Researcher: The target is bacteriohemerythrin from Anaerolineae: MITWDDSMTTGVAEIDAQHKELIERYNAFAETLYSHTFMTLEAGELLDFLQFYAVWHFEREEECFHKYECPVAAANKEAHAEFIHKFGQFYEQWQTQGMKPELIRQTFAELGVWIANHIRKIDTELYPCYVAHSQQ

The starting nanobody, numbered sequentially along its chain, is: QVQLVEYGGGSVQAGGYLRLSCVASGSTSSIMMMGWYRQAPGKERELVASIFSLGTTIYADSVKGRFTISRDNAKNTVYLQMNSLKPEDTAVYYCAARERGLDPKDYWGQGTQVTVSS

Structure prediction before any mutation:
Amino acid sequence: MITWDDSMTTGVAEIDAQHKELIERYNAFAETLYSHTFMTLEAGELLDFLQFYAVWHFEREEECFHKYECPVAAANKEAHAEFIHKFGQFYEQWQTQGMKPELIRQTFAELGVWIANHIRKIDTELYPCYVAHSQQ
Amino acid sequence: QVQLVEYGGGSVQAGGYLRLSCVASGSTSSIMMMGWYRQAPGKERELVASIFSLGTTIYADSVKGRFTISRDNAKNTVYLQMNSLKPEDTAVYYCAARERGLDPKDYWGQGTQVTVSS
């Protein structure tokens, strides 16, 4: 579970709204791991949504980093590619049904830690870039 | 294996409305999402709205509150109700369908023109 707090705020309203939606969808799937419903059609749709939404969101975010000429833009794009790769590994593990429930839960939790850390450490650099760009 | 046909494009005045429909045929059982994209001249294609097989929706920020996506599973048809149209909504609108999975196959319609005059 990821709990939103002010340290995740980038200051760019569209990106903050998308981060909250991403976190909400991550938490929705995480809940299926608690309730042991993670192999249902509904749980599968949550993963499919999360994958699509994450890619779409990353593209919107990368556009902002490029537009504001942020120094961390390349690092951000590389981090996004890493997440997509790790999500793919999780998705394959989820599909095979050969993993123990505890390992599935742990592996998915690591994706959550990644999301929270990425938002706090990289995405919050967006606002300083936005301010600097708008004063040019 | 999946064919998509769009209907309902046309020209309207600003503030008007249109309803697009997209009929899917062929091997549709693996489709996880259907939706609408648009491309204005000189711009990149962008997502407008999508709907997943169990009803979850996504909307682009620029159309929230004005556009509504819905589906009729019995007819394999997805609808886009476009209200309060603006000249900025002028584009070719493409129906899209996506198979489930990590490297999903996408299917596209031919596109339908929507023109909103001021």

Modeller: Every structure and effect here is predicted, and none rests on a binding measurement.

Researcher: The first trial is M32Q/F52L. Binder Met32 rests on target Asp48, and binder Phe52 on target Glu45, Asp48, Phe49 and Phe52. What happens?

Modeller: The pair is predicted to destabilize the complex greatly, so the starting design remains the current lead. No reliable binding arrangement emerges. Lost hydrophobic packing may be responsible, through either change.

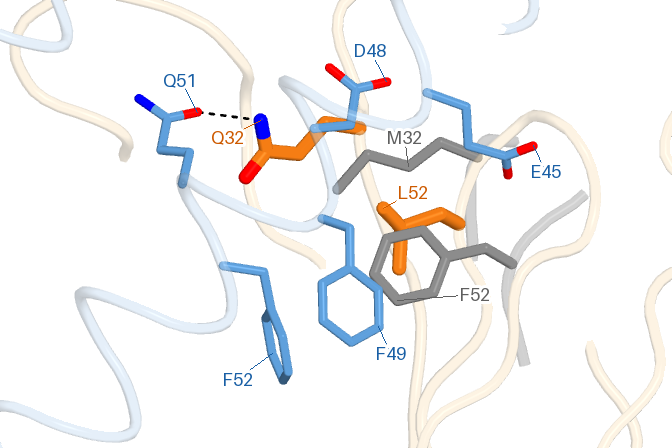
M32Q/F52L near target Glu45, Asp48, Phe49, Gln51 and Phe52, with old side chains gray, new ones orange and target residues blue. Dashes in these pictures mark polar contacts in a single prediction; a bond that most other predictions lack is treated as absent in the text.

Researcher: Binder Ser53 hydrogen-bonds to target Glu45, and binder Thr56 lies against target Phe49. How does S53K/T56N fare?

Modeller: Predicted affinity is much lower. The binder cannot be placed with confidence, leaving no contacts to explain the loss.

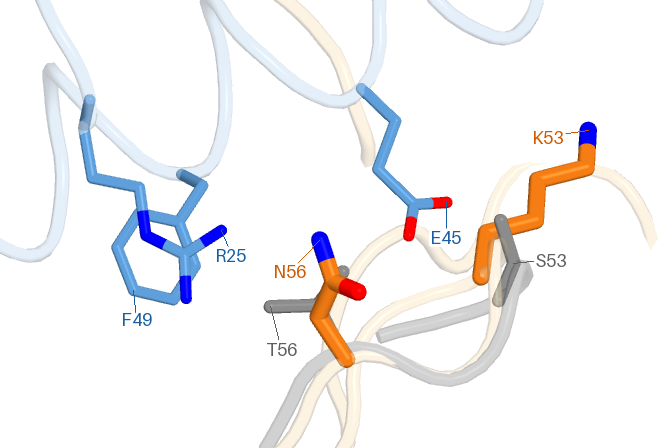
S53K/T56N overlaid on the earlier pose, with target Arg25, Glu45 and Phe49.

Researcher: What about Y59F? Binder Tyr59 has no consistent target contact.

Modeller: Predicted affinity is about the same, and the change is not kept. The phenylalanine only grazes target Trp56, and the missing hydroxyl seems to matter little.

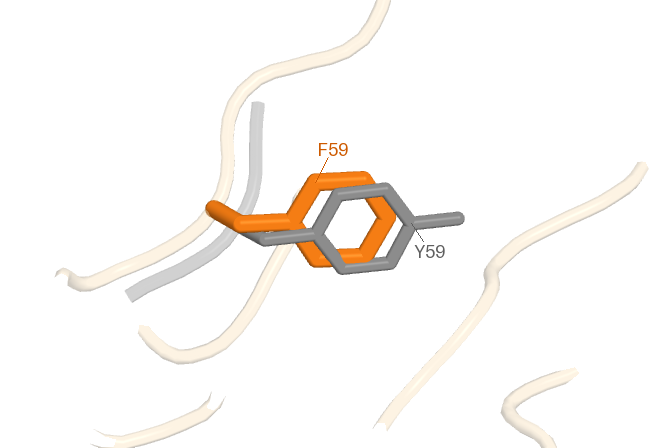
Y59F, with no target residue close enough to draw.

Researcher: In L54F/T56S/R98K, the outgoing leucine contacts target Glu42 and Glu45, the threonine target Phe49, and the arginine target Phe52. What follows?

Modeller: The modelled interface improves, and this becomes the current lead. Binder Phe54 adds target Leu41 to its contacts, while binder Ser56 keeps target Phe49 and hydrogen-bonds to target Arg25. Binder Lys98 still meets target Phe52, and binder Ile58 gains target Trp56. The ring's broader surface and the new hydrogen bond could both help, but no change is isolated.

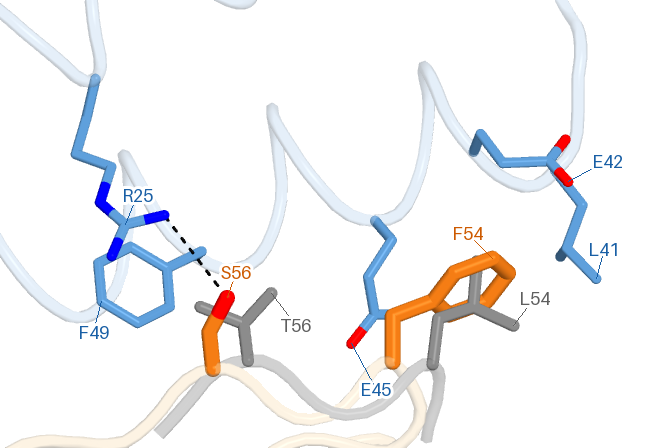
L54F/T56S beside target Arg25, Leu41, Glu42, Glu45 and Phe49.

Researcher: F54L/S56N/G101E replaces that ring and serine, plus binder Gly101, which skims target Asp48, Gln51 and Tyr91. How does it compare?

Modeller: It is computed to be unfavorable. Binder Leu54 loses target Leu41, though binder Asn56 keeps the serine's partners. Binder Glu101 finds no stable contact, while binder Arg100 gains a salt bridge to target Asp48. Reduced packing, or an added carboxylate near that aspartate, may outweigh the bridge.

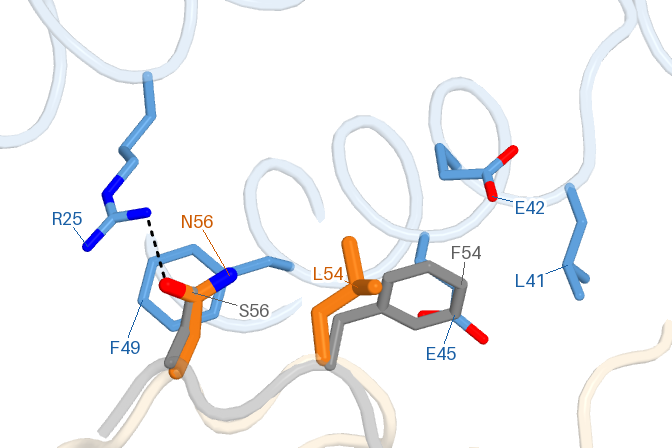
F54L/S56N beside target Arg25, Leu41, Glu42, Glu45 and Phe49.

Researcher: Binder Asp103, in CDR3, makes no lasting contact. What does D103R do?

Modeller: The variant is far less likely to bind, by the model. Its arginine just brushes target Ile84, the pose shifts, and binder Ser56 and Asp61 lose their packing against target Phe49 and Glu14, respectively. Despite some new contacts elsewhere, the rearrangement probably accounts for the cost.

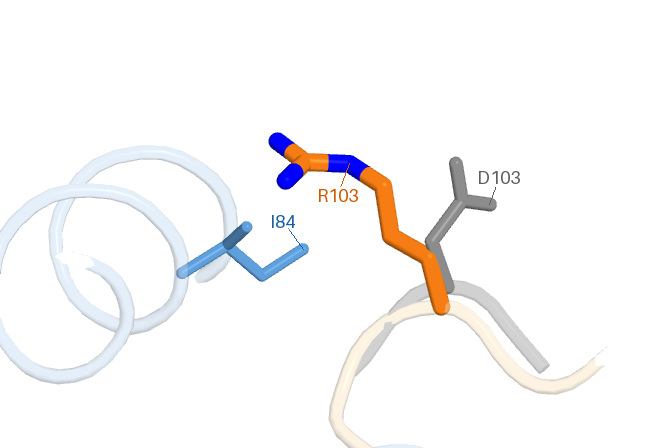
D103R near target Ile84, with the old binder overlaid on the new pose.

Researcher: And F52Y/G101I? Binder Phe52 now sits against target Phe49 and Phe52, while binder Gly101 lies near target Asp48, Gln51 and Tyr91.

Modeller: The modelled interface deteriorates severely, with no dependable pose. A hydroxyl may be costly to bury among aromatic rings, or isoleucine may crowd the space around the glycine.

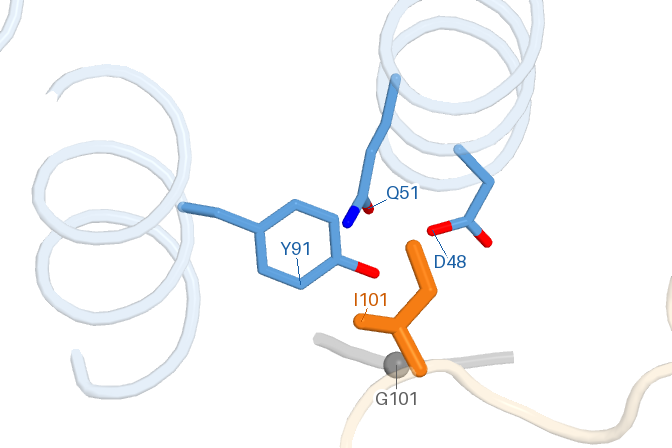
G101I overlaid on the earlier pose, with target Asp48, Gln51 and Tyr91.

Researcher: F54L/S56N/L102P replaces the ring on target Leu41, Glu42 and Glu45, the serine on target Arg25 and Phe49, and the leucine on target Gly88, Tyr91 and Glu92. What is the result?

Modeller: Predicted affinity hardly moves, so the current lead stays. Binder Pro102 keeps the leucine's partners and adds a backbone hydrogen bond to target Gln51, while binder Gly101 adds one to target Tyr91. Binder Asn56 bonds to target Glu45 instead of Arg25, and binder Leu54 lacks target Leu41. Gains in CDR3 may offset losses in CDR2.

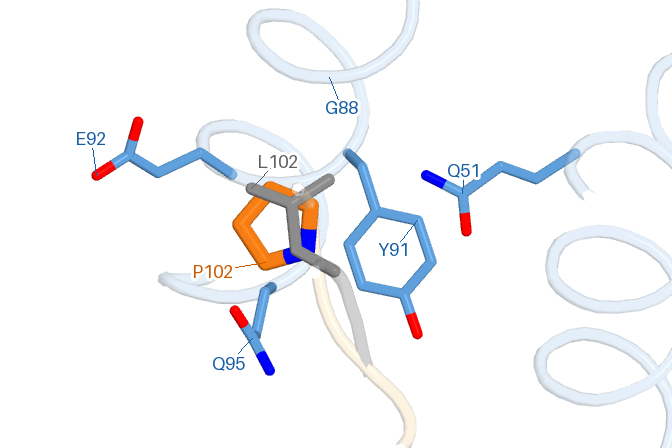
L102P among target Gln51, Gly88, Tyr91, Glu92 and Gln95.

Researcher: Binder Arg100 lightly touches target Leu41, Glu45 and Asp48. What comes of R100Y?

Modeller: This single change is computed to be strongly unfavorable, and no convincing complex forms. Positive charge beside the two acidic residues may matter more than those light contacts suggest, or the rigid ring may not fit.

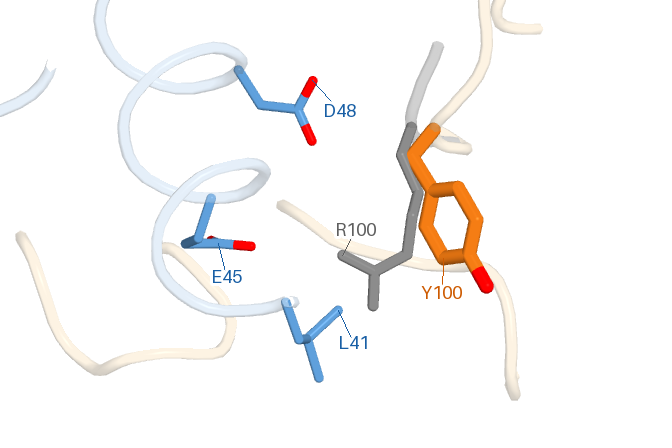
R100Y overlaid on the earlier pose, with target Leu41, Glu45 and Asp48.

Researcher: What about F52Y/F54Y/G101S? The old rings cover target Phe49 and Phe52, and target Leu41, Glu42 and Glu45, respectively. The glycine borders target Asp48, Gln51 and Tyr91.

Modeller: Predicted affinity is far lower, and the binder's placement is uncertain. Both trials containing F52Y fare this way, which casts suspicion on its hydroxyl, but both also replace binder Gly101.

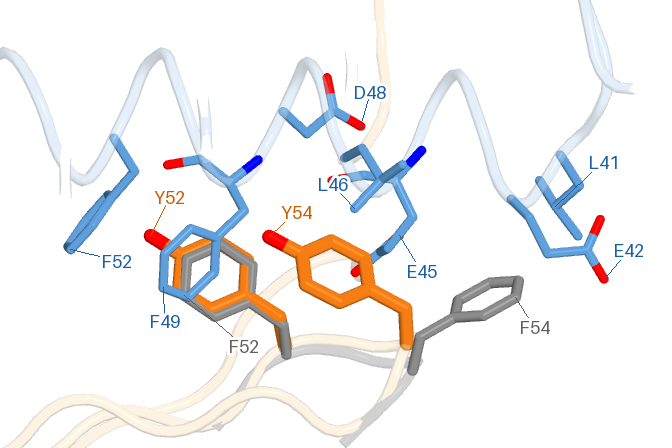
F52Y/F54Y overlaid on the earlier pose, with target Leu41, Glu42, Glu45, Phe49 and Phe52.

Researcher: Binder Ser53 has a backbone hydrogen bond to target Glu45. How does S53R/G101V do, replacing it and that same glycine?

Modeller: It is predicted to destabilize the complex substantially. Binder Arg53 scarcely reaches target Glu45, binder Val101 presses against target Asp48 and Gln51, and binder Leu102 loses target Gly88. The branched valine may push the loop out of position, though it is not tested alone.

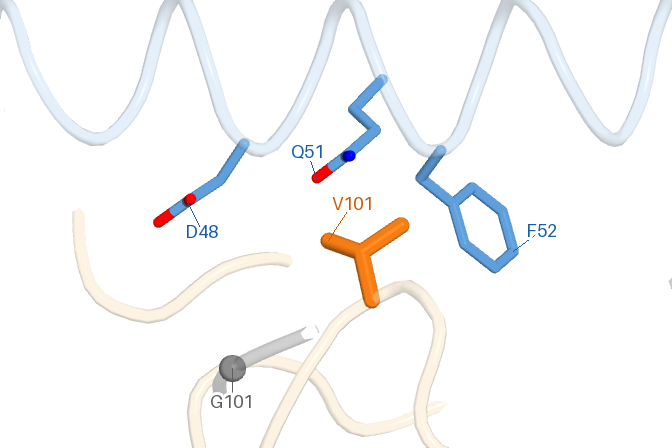
G101V near target Asp48, Gln51 and Phe52, with the old binder overlaid on the new pose.

Researcher: What does F52L do by itself, replacing the ring against target Phe49 and Phe52?

Modeller: By the model, the design is much less likely to bind, and it has no trustworthy pose. Leucine is hydrophobic too, so the site seems to need phenylalanine's size or flat aromatic face.

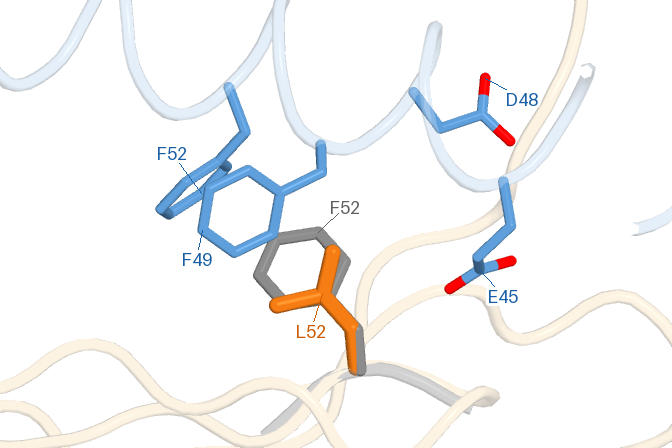
F52L overlaid on the earlier pose, with target Glu45, Asp48, Phe49 and Phe52.

Researcher: M32A/S53R replaces the methionine on target Asp48 and the serine bonded to target Glu45. What is predicted?

Modeller: Predicted affinity is higher, and both changes enter the current lead. Binder Ala32 only grazes target Asp48, and binder Arg53 keeps the backbone bond. Binder Phe52 regains target Glu45 and Asp48, and binder Leu102 regains target Phe87. Alanine may allow closer seating, while arginine may suit the acidic surroundings. This also hints that valine is the problem in S53R/G101V.

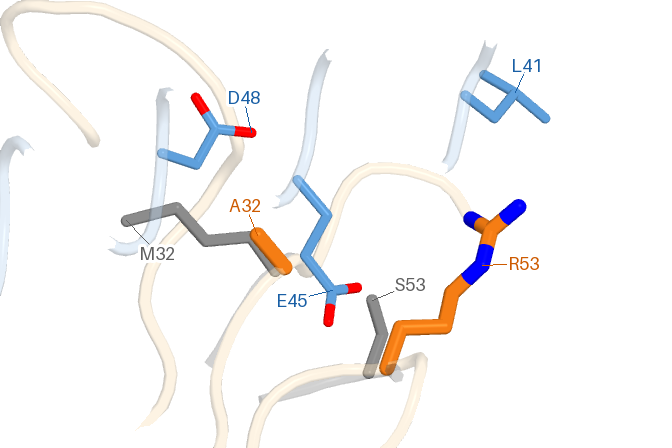
M32A/S53R beside target Leu41, Glu45 and Asp48.

Researcher: With binder Ala32 just touching target Asp48, how does A32P turn out?

Modeller: The modelled interface deteriorates. The proline makes only glancing contact with target Glu45 and Asp48, and binder Gly101 loses a backbone hydrogen bond to target Gln51. Proline's constrained backbone may disturb CDR1 and the neighboring CDR3.

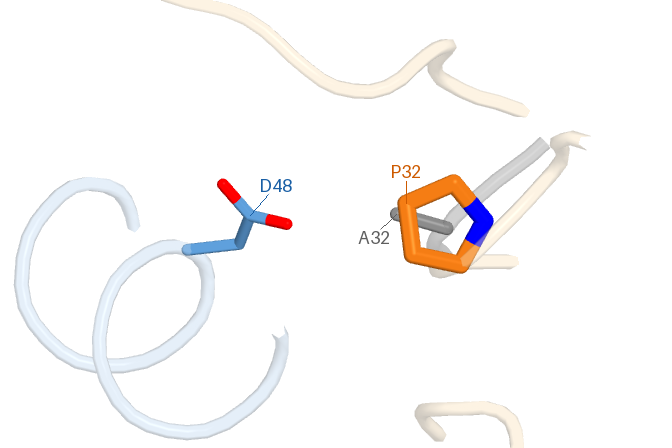
A32P beside target Asp48.

Researcher: Binder Phe52 contacts target Glu45, Asp48, Phe49 and Phe52. What about F52K?

Modeller: That is computed to be highly unfavorable, with no well-defined pose. Lysine could in principle pair with the acids, but this apparently cannot replace aromatic packing.

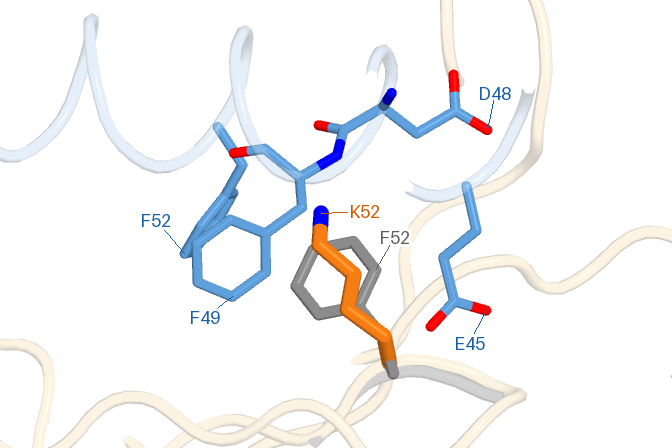
F52K overlaid on the earlier pose, with target Glu45, Asp48, Phe49 and Phe52.

Researcher: Binder Ile58 sits among target Phe49, Phe52, Tyr53 and Trp56. What does I58V do?

Modeller: It is predicted to stabilize the complex and joins the current lead. Valine keeps the same aromatic partners, while binder Ser50 gains target Phe52 and binder Asp61 gains target Glu14. One carbon fewer may let the surfaces settle closer while preserving a branched, hydrophobic shape.

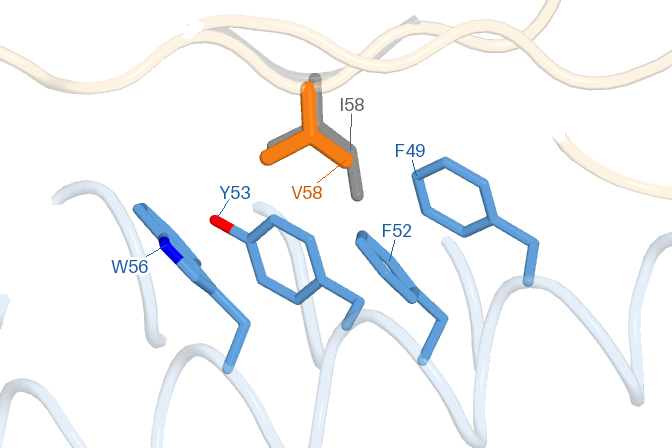
I58V among target Phe49, Phe52, Tyr53 and Trp56.

Researcher: Binder Asp103 now brushes target Gln51. How does D103R fare in this background?

Modeller: Predicted affinity is essentially unchanged, so aspartate stays. The arginine only skims target Glu92. The earlier large penalty is absent, perhaps because the intervening changes steady the pose.

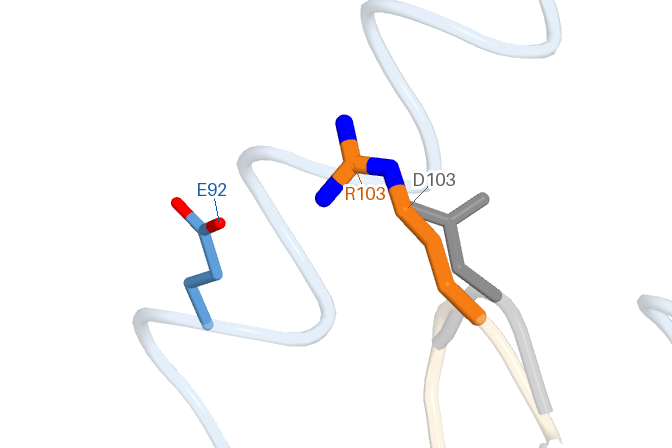
D103R near target Glu92.

Researcher: And D103R/D106L, replacing that aspartate near target Gln51 along with binder Asp106, which has no regular contact?

Modeller: The pair is computed to be roughly neutral and is not kept. Neither new side chain engages the target. Binder Lys98, Gly101 and Leu102 lose contacts with target Phe52, Gln51 and Glu92, respectively, and the contacts do not explain why this costs so little.

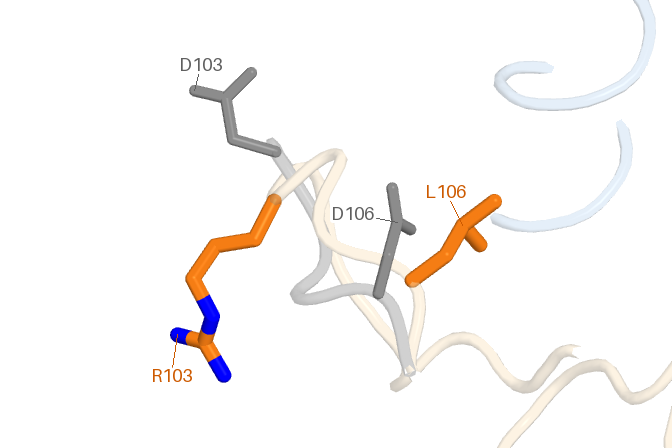
D103R/D106L, with no target residue close enough to draw.

Researcher: Which design is best overall?

Modeller: The one carrying M32A/S53R/L54F/T56S/I58V/R98K, with a confidently modelled interface and much higher predicted affinity than the start: QVQLVEYGGGSVQAGGYLRLSCVASGSTSSIAMMGWYRQAPGKERELVASIFRFGSTVYADSVKGRFTISRDNAKNTVYLQMNSLKPEDTAVYYCAAKERGLDPKDYWGQGTQVTVSS

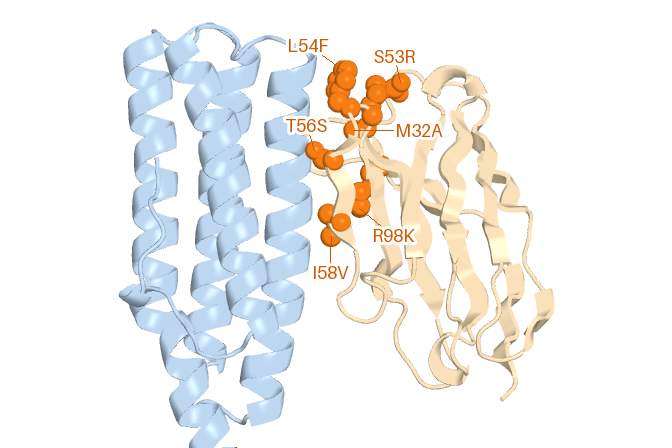
The whole final complex, with the target pale blue, the binder pale orange and side chains that differ from the start as orange spheres.

Researcher: What does this target want from a binder?

Modeller: The predictions favor closely fitted hydrophobic cover for the helical patch of target Phe49, Phe52, Tyr53 and Trp56. Binder Phe52 and the compact Val58 provide it, supported by binder Met33, Leu47, Ser50 and Lys98. Around that core, they favor binder Phe54 reaching target Leu41, binder Ser56 bonding to target Arg25, and binder Ala32 and Arg53 by the acidic edge, although these gains appear only in combinations.

In CDR3, they favor binder Gly101, with backbone hydrogen bonds to target Asp48, Gln51 and Tyr91, and a nonpolar residue such as binder Leu102 against target Phe87, Gly88, Tyr91 and Glu92. On the binder, they disfavor leucine or lysine at 52, tyrosine at 100 and proline at 32. Tyrosine at 52 and larger residues at 101 also look risky, though neither is tested alone, and arginine at 103 is at best neutral.